Mutations in an antibody Fv directed at the methyltransferase RsmD

A leucine in a surface loop lay at the centre of the site, ringed by hydrophobic antibody side chains. It belonged to the target, the 16S rRNA (guanine(966)-N(2))-methyltransferase RsmD from Nitrospirota. All structures and outcomes described here were predicted computationally, and none was tested experimentally.

Target sequence: MRVIAGSHRGRRLSGPQGTALRPTSDKVRGAIFSILGTQVLGSRVLDLYAGTGAVGIEALSRGASAVTFVESDLRTVQLLQKNLRTCQLLDRAQVHAGQAAAFLKRKDCWGGPYDILFADPPYAASDELDVLIHAWRPGLLSEHAAVMIEHDSRIELPASIDHATLVRRYVYGDTTLYLYGVSTSASAAS

Starting Fv: VH: QVQLVQSGAEVKKPGASVKVSCKASGYTSANQLINWMRQAPGQGLEWMGWIFPLGGLTTYADKFQGRVTFTLDTSISTAYMELSRLRSDDTAVYYCARAQKFGNYFAIAYWGQGTLVTVSS VL: DVVMTQSPLSLPVTLGQPASISCRSSQSFLNLFINKNVHWYLQKPGQSPQLLIYLVSKRFSGVPDRFSGSGSGTDFTLKISRVEAEDVGVYYCMQYLQAKGTFGQGTKLEIK

A model of the two together, with the target as the first chain:
């Protein structure tokens, strides 16, 4: 797979051995950044289920100032670090080898506040809800942060849960992108 | 105070190129989104595109794709717009402008004084 | 691409009276935690454009409080509660989202 656009457009990413899981397609990855538009520029990004880093590296190529990558599988972490080295992006990356749920609980590990959070969790039902519940812990996200969840189109994610409110769905065949923000009931009054 | 100072007016013949400069105070330290616009005589504002310093990223309006190039020299805090294969309908005032980030969004906040480019046949 | 359509294109107003300018986006900018990325500019005769309103409703520094912005979905409005002579010029709405910018056609405000 390749970086689609930006300063590293066309760079190849190592992923065949570590991509037995369903990788984000070029179409879906392109859509993520079309939706975010200029919000990526100068942003701090959290790639919470990073895999080989395709999404987070695309963010860096498109002008994100920094990305924190969270990945639990050691072989996948090694591929991610290789990809970052090959792209000469190590100086704008923080790689956290560990589980996403643990990362969200450990404020001392955060490189935020983050303006954008990506998550493509395994289809276990509780992982995406855990992200939505815990993403707005004090200090993790900036005031206007966007939370993007990639998930199976057959599974409907909630319109609201705790502090998270669904802004919009974007359906791309079997994959749906869910854009969340903070509940507007109190803050929208200003 | 943000200030953008553009190069002076130019007269060009059809088929030539023009390069307009835009010098910004405090330019080197910020994540700045530099936009370029133009305005033909008696007409409205037309967006041409932007350049972002980190990674030298550019986006051009479709109308100008292939004829316009944005560059940036951070050592002298100067952005450049070069428009090639000039036609008489490229006669316009060309503006640079800095977009400021408000939360997660940009809004164009500071404009240069404009540079008149006249293309006469 | 997003198209921004302004109405009216010509706006003669009596001094001291209110004025209202409409702008419609070809795409909705619904965002539950922020105002939409729609901005308003004034270009006075012989001058560069200047920012009046950003993020739909926020006044830029130094802009008099007689200027206000509102809107949601596809429809946005700039209002001047009481027009003064210095308000003469061309008003533009602008969308700045999804990597590209687009200006409306402009509304020329003149004193009758």
């Amino acid at each position: 797979m390749r970086v689609i656009a930006g300063s590293h457009r066309g760079r190849r990413l190592s992923g065949p051995q570590g991509t037995a899981l369903r990788p984000t397609s070029d179409k879906v990855r392109g859509a993520i950044f079309s939706i975010l538009g200029t919000q990526v520029l100068g942003s701090r990004v959290l790639d919470l289920y990073a895999g080989t880093g395709a999404v987070g590296i695309e963010a860096l190529s498109r002008g994100a100032s920094a990305v924190t990558f969270v990945e639990s599988d050691l072989r996948t972490v090694q591929l991610l670090q290789k990809n970052l080295r090959t792209c000469q992006l190590l100086d704008r990356a923080q790689v956290h080898a560990g589980q996403a749920a643990a990362f969200l609980k450990r404020k001392d590990c955060w490189g935020g506040p983050y303006d954008i959070l990506f998550a493509d969790p395994p289809y276990a039902a509780s992982d995406e809800l855990d992200v939505l519940i815990h993403a707005w812990r004090p200090g993790l996200l900036s005031e206007h942060a966007a939370v993007m969840i990639e998930h199976d189109s057959r599974i409907e994610l909630p319109a609201s849960i705790d502090h998270a409110t669904l802004v919009r769905r974007y359906v791309y065949g079997d994959t749906t992108l869910y854009l969340y923000g903070v509940s507007t009931s109190a803050s929208a009054a200003s | 105070q943000v200030q953008l100072v553009q190069s002076g007016a130019e007269v060009k013949k059809p088929g030539a190129s023009v390069k307009v400069s835009c010098k910004a105070s405090g330019y080197t330290s910020a994540n700045q989104l530099i936009n370029w616009m133009r305005q033909a005589p008696g007409q409205g504002l037309e967006w041409m595109g932007w350049i972002f310093p980190l990674g030298g990223l550019t986006t051009y309006a479709d109308k100008f794709q292939g004829r316009v190039t944005f560059t940036l020299d951070t050592s002298i805090s100067t952005a450049y717009m070069e428009l090639s294969r000039l036609r008489s309908d490229d006669t316009a005032v060309y503006y640079c402008a800095r977009a400021q980030k408000f939360g997660n969004y940009f809004a164009i906040a500071y404009w240069g004084q404009g540079t008149l480019v006249t293309v006469s046949s | 691409d997003v198209v921004m359509t302004q109405s009216p294109l010509s706006l003669p107003v009596t001094l001291g009276q209110p004025a209202s300018i409409s702008c419609r986006s070809s795409q909705s900018f619904l965002n539950l935690f922020i105002n939409k990325n729609v901005h308003w500019y004034l270009q006075k005769p012989g001058q560069s454009p200047q920012l009046l309103i950003y993020l739909v409703s926020k006044r830029f520094s130094g802009v008099p409080d007689r200027f206000s912005g509102s809107g949601s979905g596809t429809d946005f409005t700039l209002k001047i509660s009481r027009v003064e002579a210095e308000d003469v010029g061309v008003y533009y709405c602008m969308q700045y989202l999804q990597a590209k910018g687009t200006f409306g056609q402009g509304t020329k405000l003149e004193i009758k």

The prefixes H: and L: mark the antibody's heavy and light chains, and target residues have no prefix. Numbering is sequential along each chain.

Initially, H:L33, H:W50, H:F52 and H:F106 surrounded that leucine, L41, while H:K101 hydrogen-bonded to its backbone. CDR-H2 extended to R62 and R92, CDR-H3 to D115 and H144, and CDR-L1 to V167. Each mutant was made from, and compared with, the best design so far, termed the template.

The mutant H:F52E+H:L57R+H:K101A+H:G103E ranked far worse. H:F52 had rested on L41, G42 and G63, and H:L57 on G6, S7 and R62. Placing charges there, while removing the lysine's bond to L41, may have been costly, but no reliable pose emerged to show how.

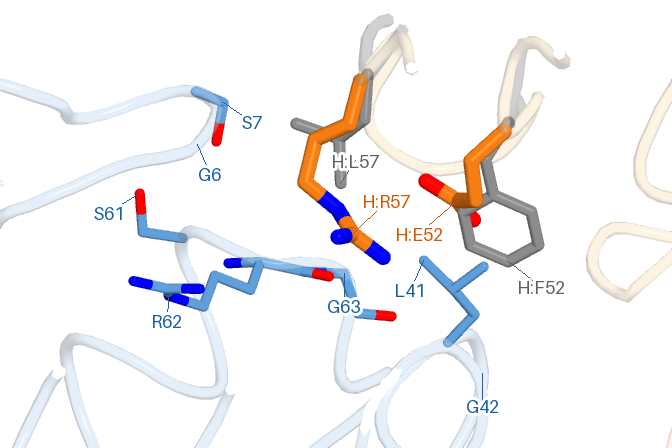
H:L57R and H:F52E overlaid on the template's pose near L41 and R62, with old side chains gray, new ones orange and target residues blue. In every panel, a dashed line is a polar contact in that particular model; the text counts only contacts that most of the models share.

H:N31S+H:L57V+H:F106P also ranked much lower. The shorter valine kept R62 but lost G6 and S7, proline kept T38 but lost L41, and serine gave up a faint contact with G42. H:N104 also lost its bond to D115. Reduced packing probably outweighed new light-chain contacts with S34 and T38.

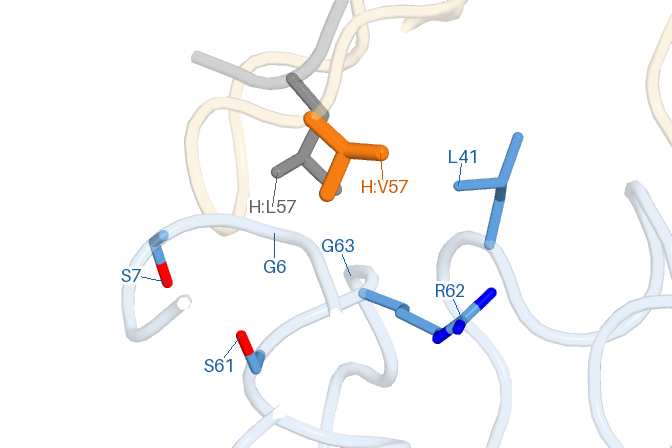
H:L57V beside G6, S7 and R62.

H:N31L left the ranking essentially unchanged and was not kept. The asparagine had only grazed G42, and leucine found no lasting contact, suggesting a peripheral position. New hydrogen bonds elsewhere, to G42 and Q39, brought no evident benefit.

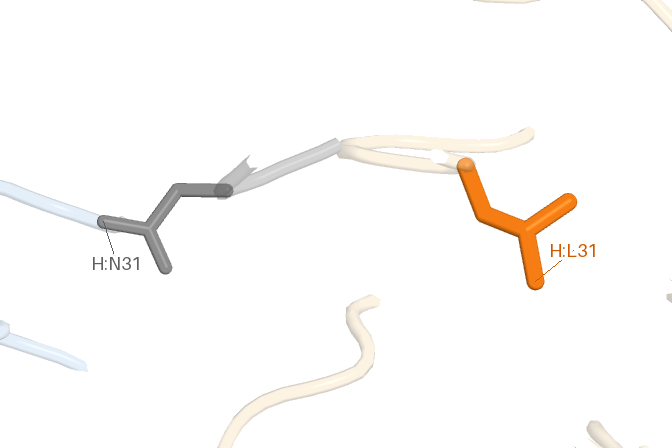
H:N31L, with the template overlaid on the new pose and no target residue near enough to draw.

With L:L32E, the design again ranked about level, and the template stood. Glutamate lay against V167 as leucine had, so this contact did not appear to require a hydrophobic residue.

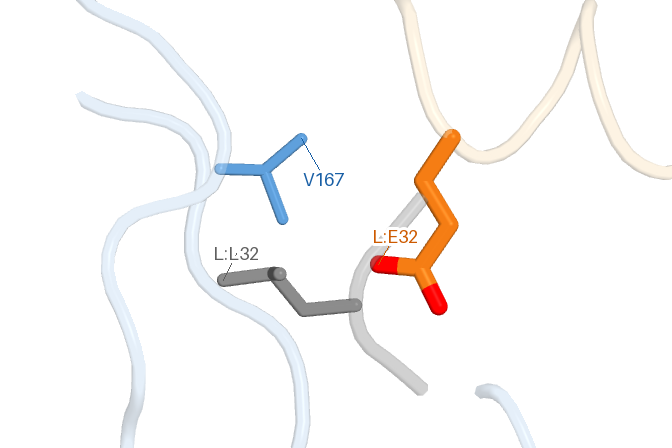
L:L32E beside V167, with the template overlaid on the new pose.

L:A99D ranked better and became the template. In CDR-L3, alanine had brushed T38, and aspartate touched G37 and T38 only lightly. Its neighbour L:Q98, however, gained a main-chain hydrogen bond with the backbone of T38. The benefit was therefore plausibly indirect, arising from how the loop sat against the target helix.

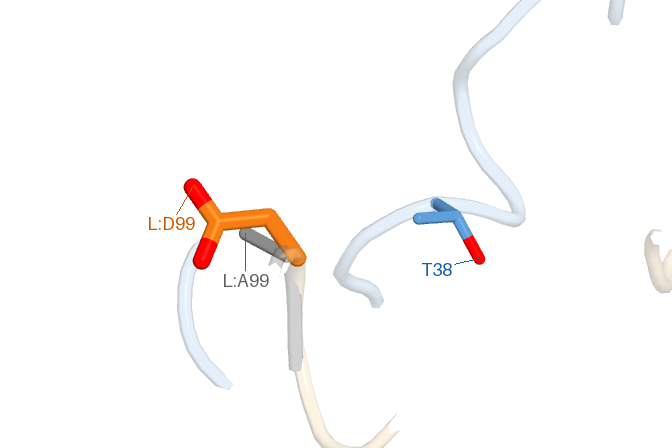
L:A99D next to T38.

H:S29F+L:N31V+L:I34D+L:Q98L ranked far lower than this new template and could not be placed with confidence. L:Q98 had hydrogen-bonded to S34, which a leucine side chain cannot do, and L:I34 had offered V167 a nonpolar surface. Either change could have mattered; the other mutated positions had made no stable contact.

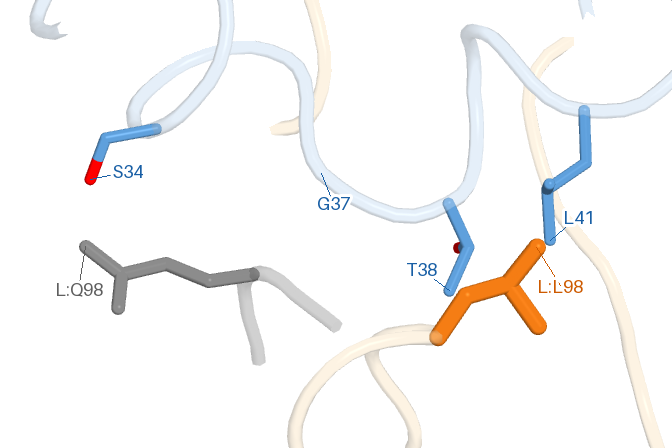
L:Q98L overlaid on the template's pose near S34 and T38.

H:W50N+H:L57W+H:F106L+L:Q98L likewise ranked much worse. It removed the aromatic rings of H:W50 and H:F106 from L41, added bulk beside G6, S7 and R62, and again deleted the glutamine that bonded to S34. Without a dependable pose, the harm could not be traced to any one change.

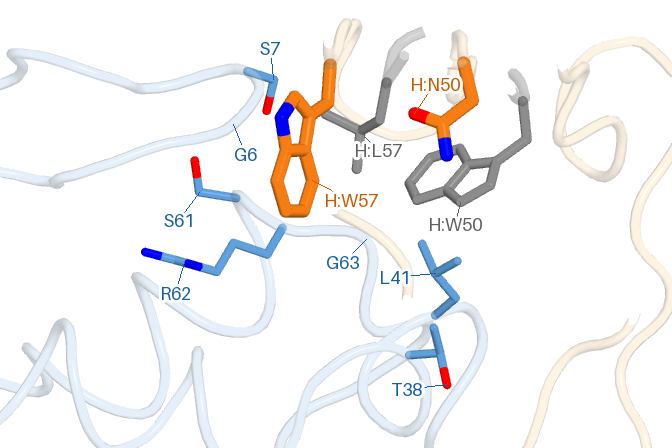
H:L57W and H:W50N with G6, S7, T38, L41 and R62.

For H:K101Y+H:Y105H+L:L30F, the ranking was far lower. The lysine's amine had bonded to the backbone of L41 and G42, whereas tyrosine merely skimmed L41. H:F106 moved from L41 to T38, and H:N104 lost its bond to D115. Histidine's new contacts with Q39 and H144 apparently did not compensate, and L:F30 remained marginal.

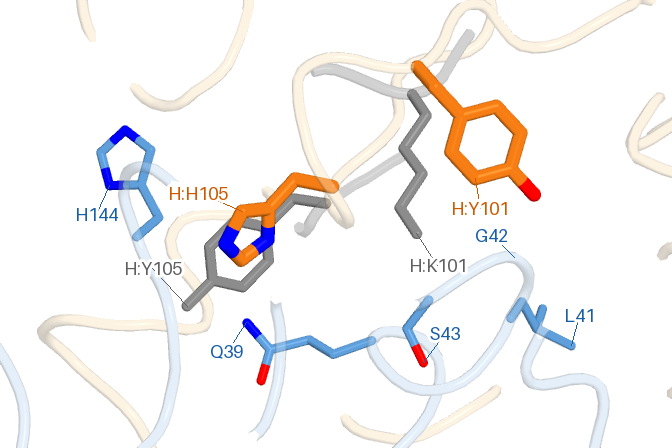
H:Y105H and H:K101Y near Q39, L41, G42 and H144.

H:L54Q+H:Y105N+H:F106M ranked far worse too. Glutamine retained R92 but not S65, asparagine lost the tyrosine's packing against Q39, and methionine scarcely reached L41. More polar or flexible side chains seemed poor substitutes for these nonpolar surfaces, although their effects were not separated.

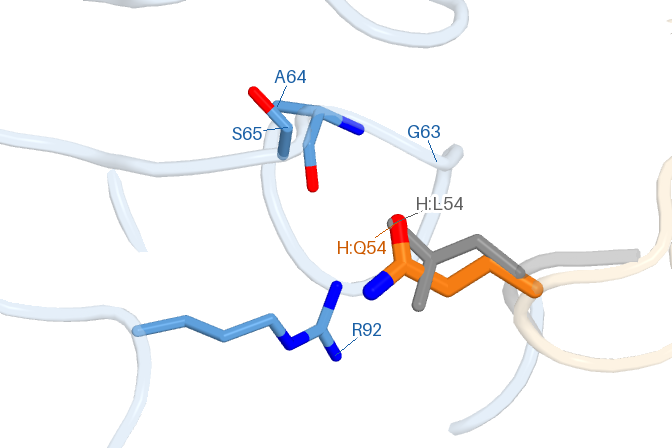
H:L54Q beside S65 and R92.

H:G103L+H:N104G+L:Y96L ranked higher, and all three mutations were carried forward. H:L103 now lay against H144, while H:G104 surrendered the asparagine's bonds to the backbone of D115 and H144. The main chains of L:L96 and L:L97 bonded to T38 in place of L:Q98. H:F106 also gained T38, and H:K101 reached the backbone of Q39. A closer fit around this helix may have repaid the lost bonds.

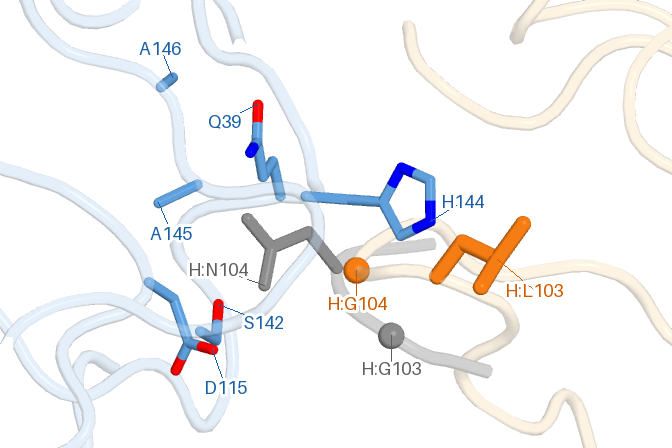
H:N104G and H:G103L near Q39, D115 and H144.

H:W50R+H:F52I+H:Y105T ranked much lower. Arginine and isoleucine still met L41 but lost the surrounding contacts with T38, G42 and G63, and threonine exchanged packing against Q39 for a bond to T38. The antibody shifted, with H:K101 trading its backbone partners for a salt bridge to D115. The broad aromatic rings had probably helped to hold the earlier pose.

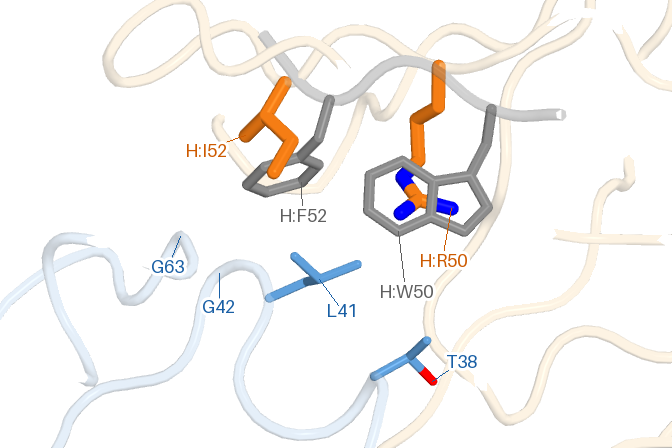
H:F52I and H:W50R around T38, L41, G42 and G63.

L:F33E ranked on a par with the template and was not adopted at this point. Phenylalanine had covered A146, V167 and L179, whereas glutamate only grazed V167. That hydrophobic contact apparently contributed little.

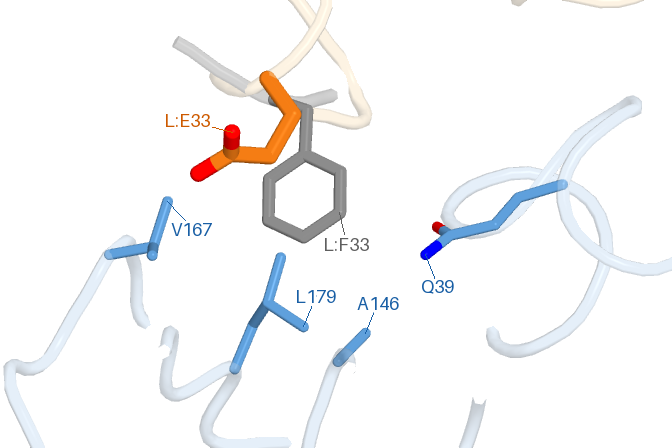
L:F33E near A146, V167 and L179.

Nor did L:L32S appreciably move the ranking, so the template stayed. Faint contacts with Y170 and L179 gave way to faint ones with V167, R168 and Y170, and L:N31 gained a bond to Q39. Together with the earlier glutamate, this pointed to a tolerant position.

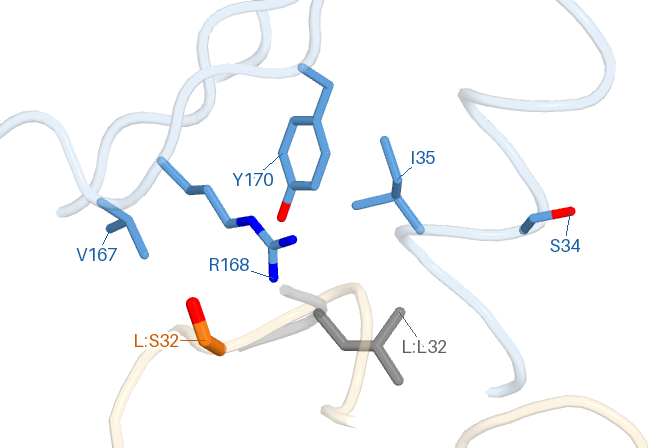
L:L32S near V167, R168 and Y170.

H:K101R+H:F106W+L:F33E+L:K100P ranked better and replaced the template. Arginine formed a salt bridge with D115 instead of the lysine's bonds to the backbone of Q39 and L41. Tryptophan preserved the packing against T38 and L41 and added hydrogen bonding to their backbone, as its indole NH permits and a phenyl ring does not. L:F33E had been neutral alone, and neither L:K100 nor L:P100 held a steady contact. The heavy-chain pair was thus a plausible source of the gain, though it was never isolated, and L:Q98 also gained a bond to the backbone of S34.

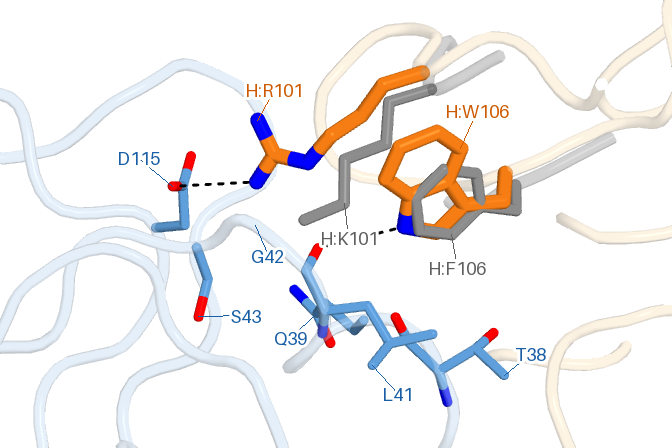
H:K101R and H:F106W with T38, L41 and D115.

H:R101N+L:N31W+L:L96Y+L:Q98M ranked far lower. Neutral asparagine could not keep the D115 salt bridge, and replacing L:N31 and L:Q98 removed their bonds to the backbone of I35 and S34. Tyrosine retained the main-chain bond to T38, so the lost polar contacts offered the likelier explanation.

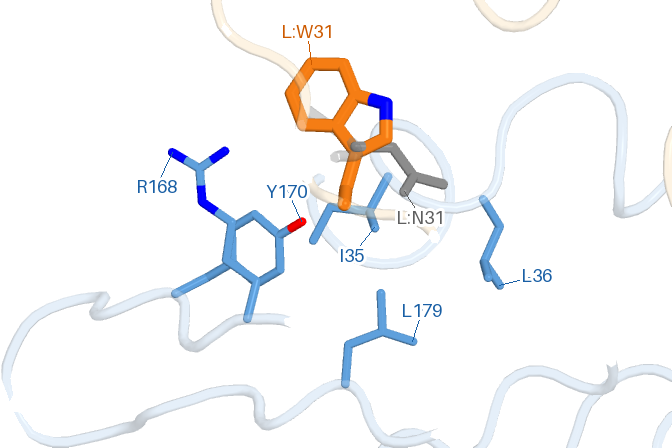
L:N31W near I35, Y170 and L179.

The best design overall carried H:K101R+H:G103L+H:N104G+H:F106W+L:F33E+L:Y96L+L:A99D+L:K100P. It ranked far better than the starting Fv, and its interface was predicted with confidence.

Final Fv: VH: QVQLVQSGAEVKKPGASVKVSCKASGYTSANQLINWMRQAPGQGLEWMGWIFPLGGLTTYADKFQGRVTFTLDTSISTAYMELSRLRSDDTAVYYCARAQRFLGYWAIAYWGQGTLVTVSS VL: DVVMTQSPLSLPVTLGQPASISCRSSQSFLNLEINKNVHWYLQKPGQSPQLLIYLVSKRFSGVPDRFSGSGSGTDFTLKISRVEAEDVGVYYCMQLLQDPGTFGQGTKLEIK

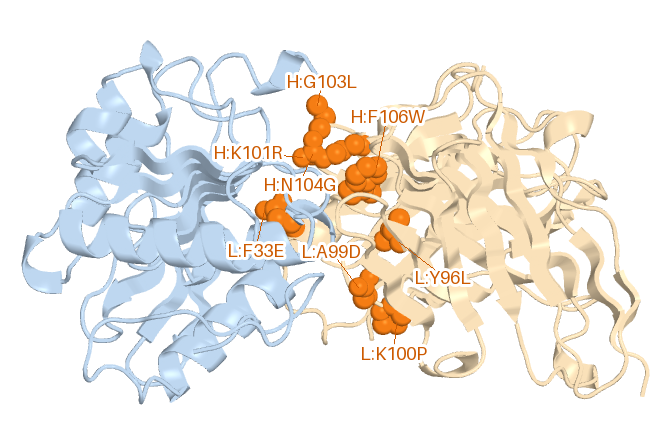
The final complex, with the target pale blue, the antibody pale orange and side chains that differ from the start as orange spheres.

Taken together, the predictions favored a hydrophobic enclosure for L41, built from H:L33 and the aromatic H:W50, H:F52 and H:W106, with the last also bonding to the target backbone. Around it, the preferred design placed H:L54 against S65 and R92, H:L57 against G6, S7 and R62, H:L103 against H144, and the ring of H:Y105 against Q39. Its polar anchors were the basic H:R101 at D115, the amides of L:N31 and L:Q98 at I35 and S34, and the CDR-L3 main chain at T38. L:A99D, in that loop, was the only mutation shown to help alone, while H:N31, L:L32 and L:F33 tolerated the single substitutions tried.

The predictions disfavored mutants that removed aromatic rings around L41 and Q39, replaced the CDR-H2 leucines, or gave up the positive charge of H:K101 or H:R101 or the amide of L:Q98. Because these changes always came in combination, they marked patterns to avoid without establishing the cost of each mutation.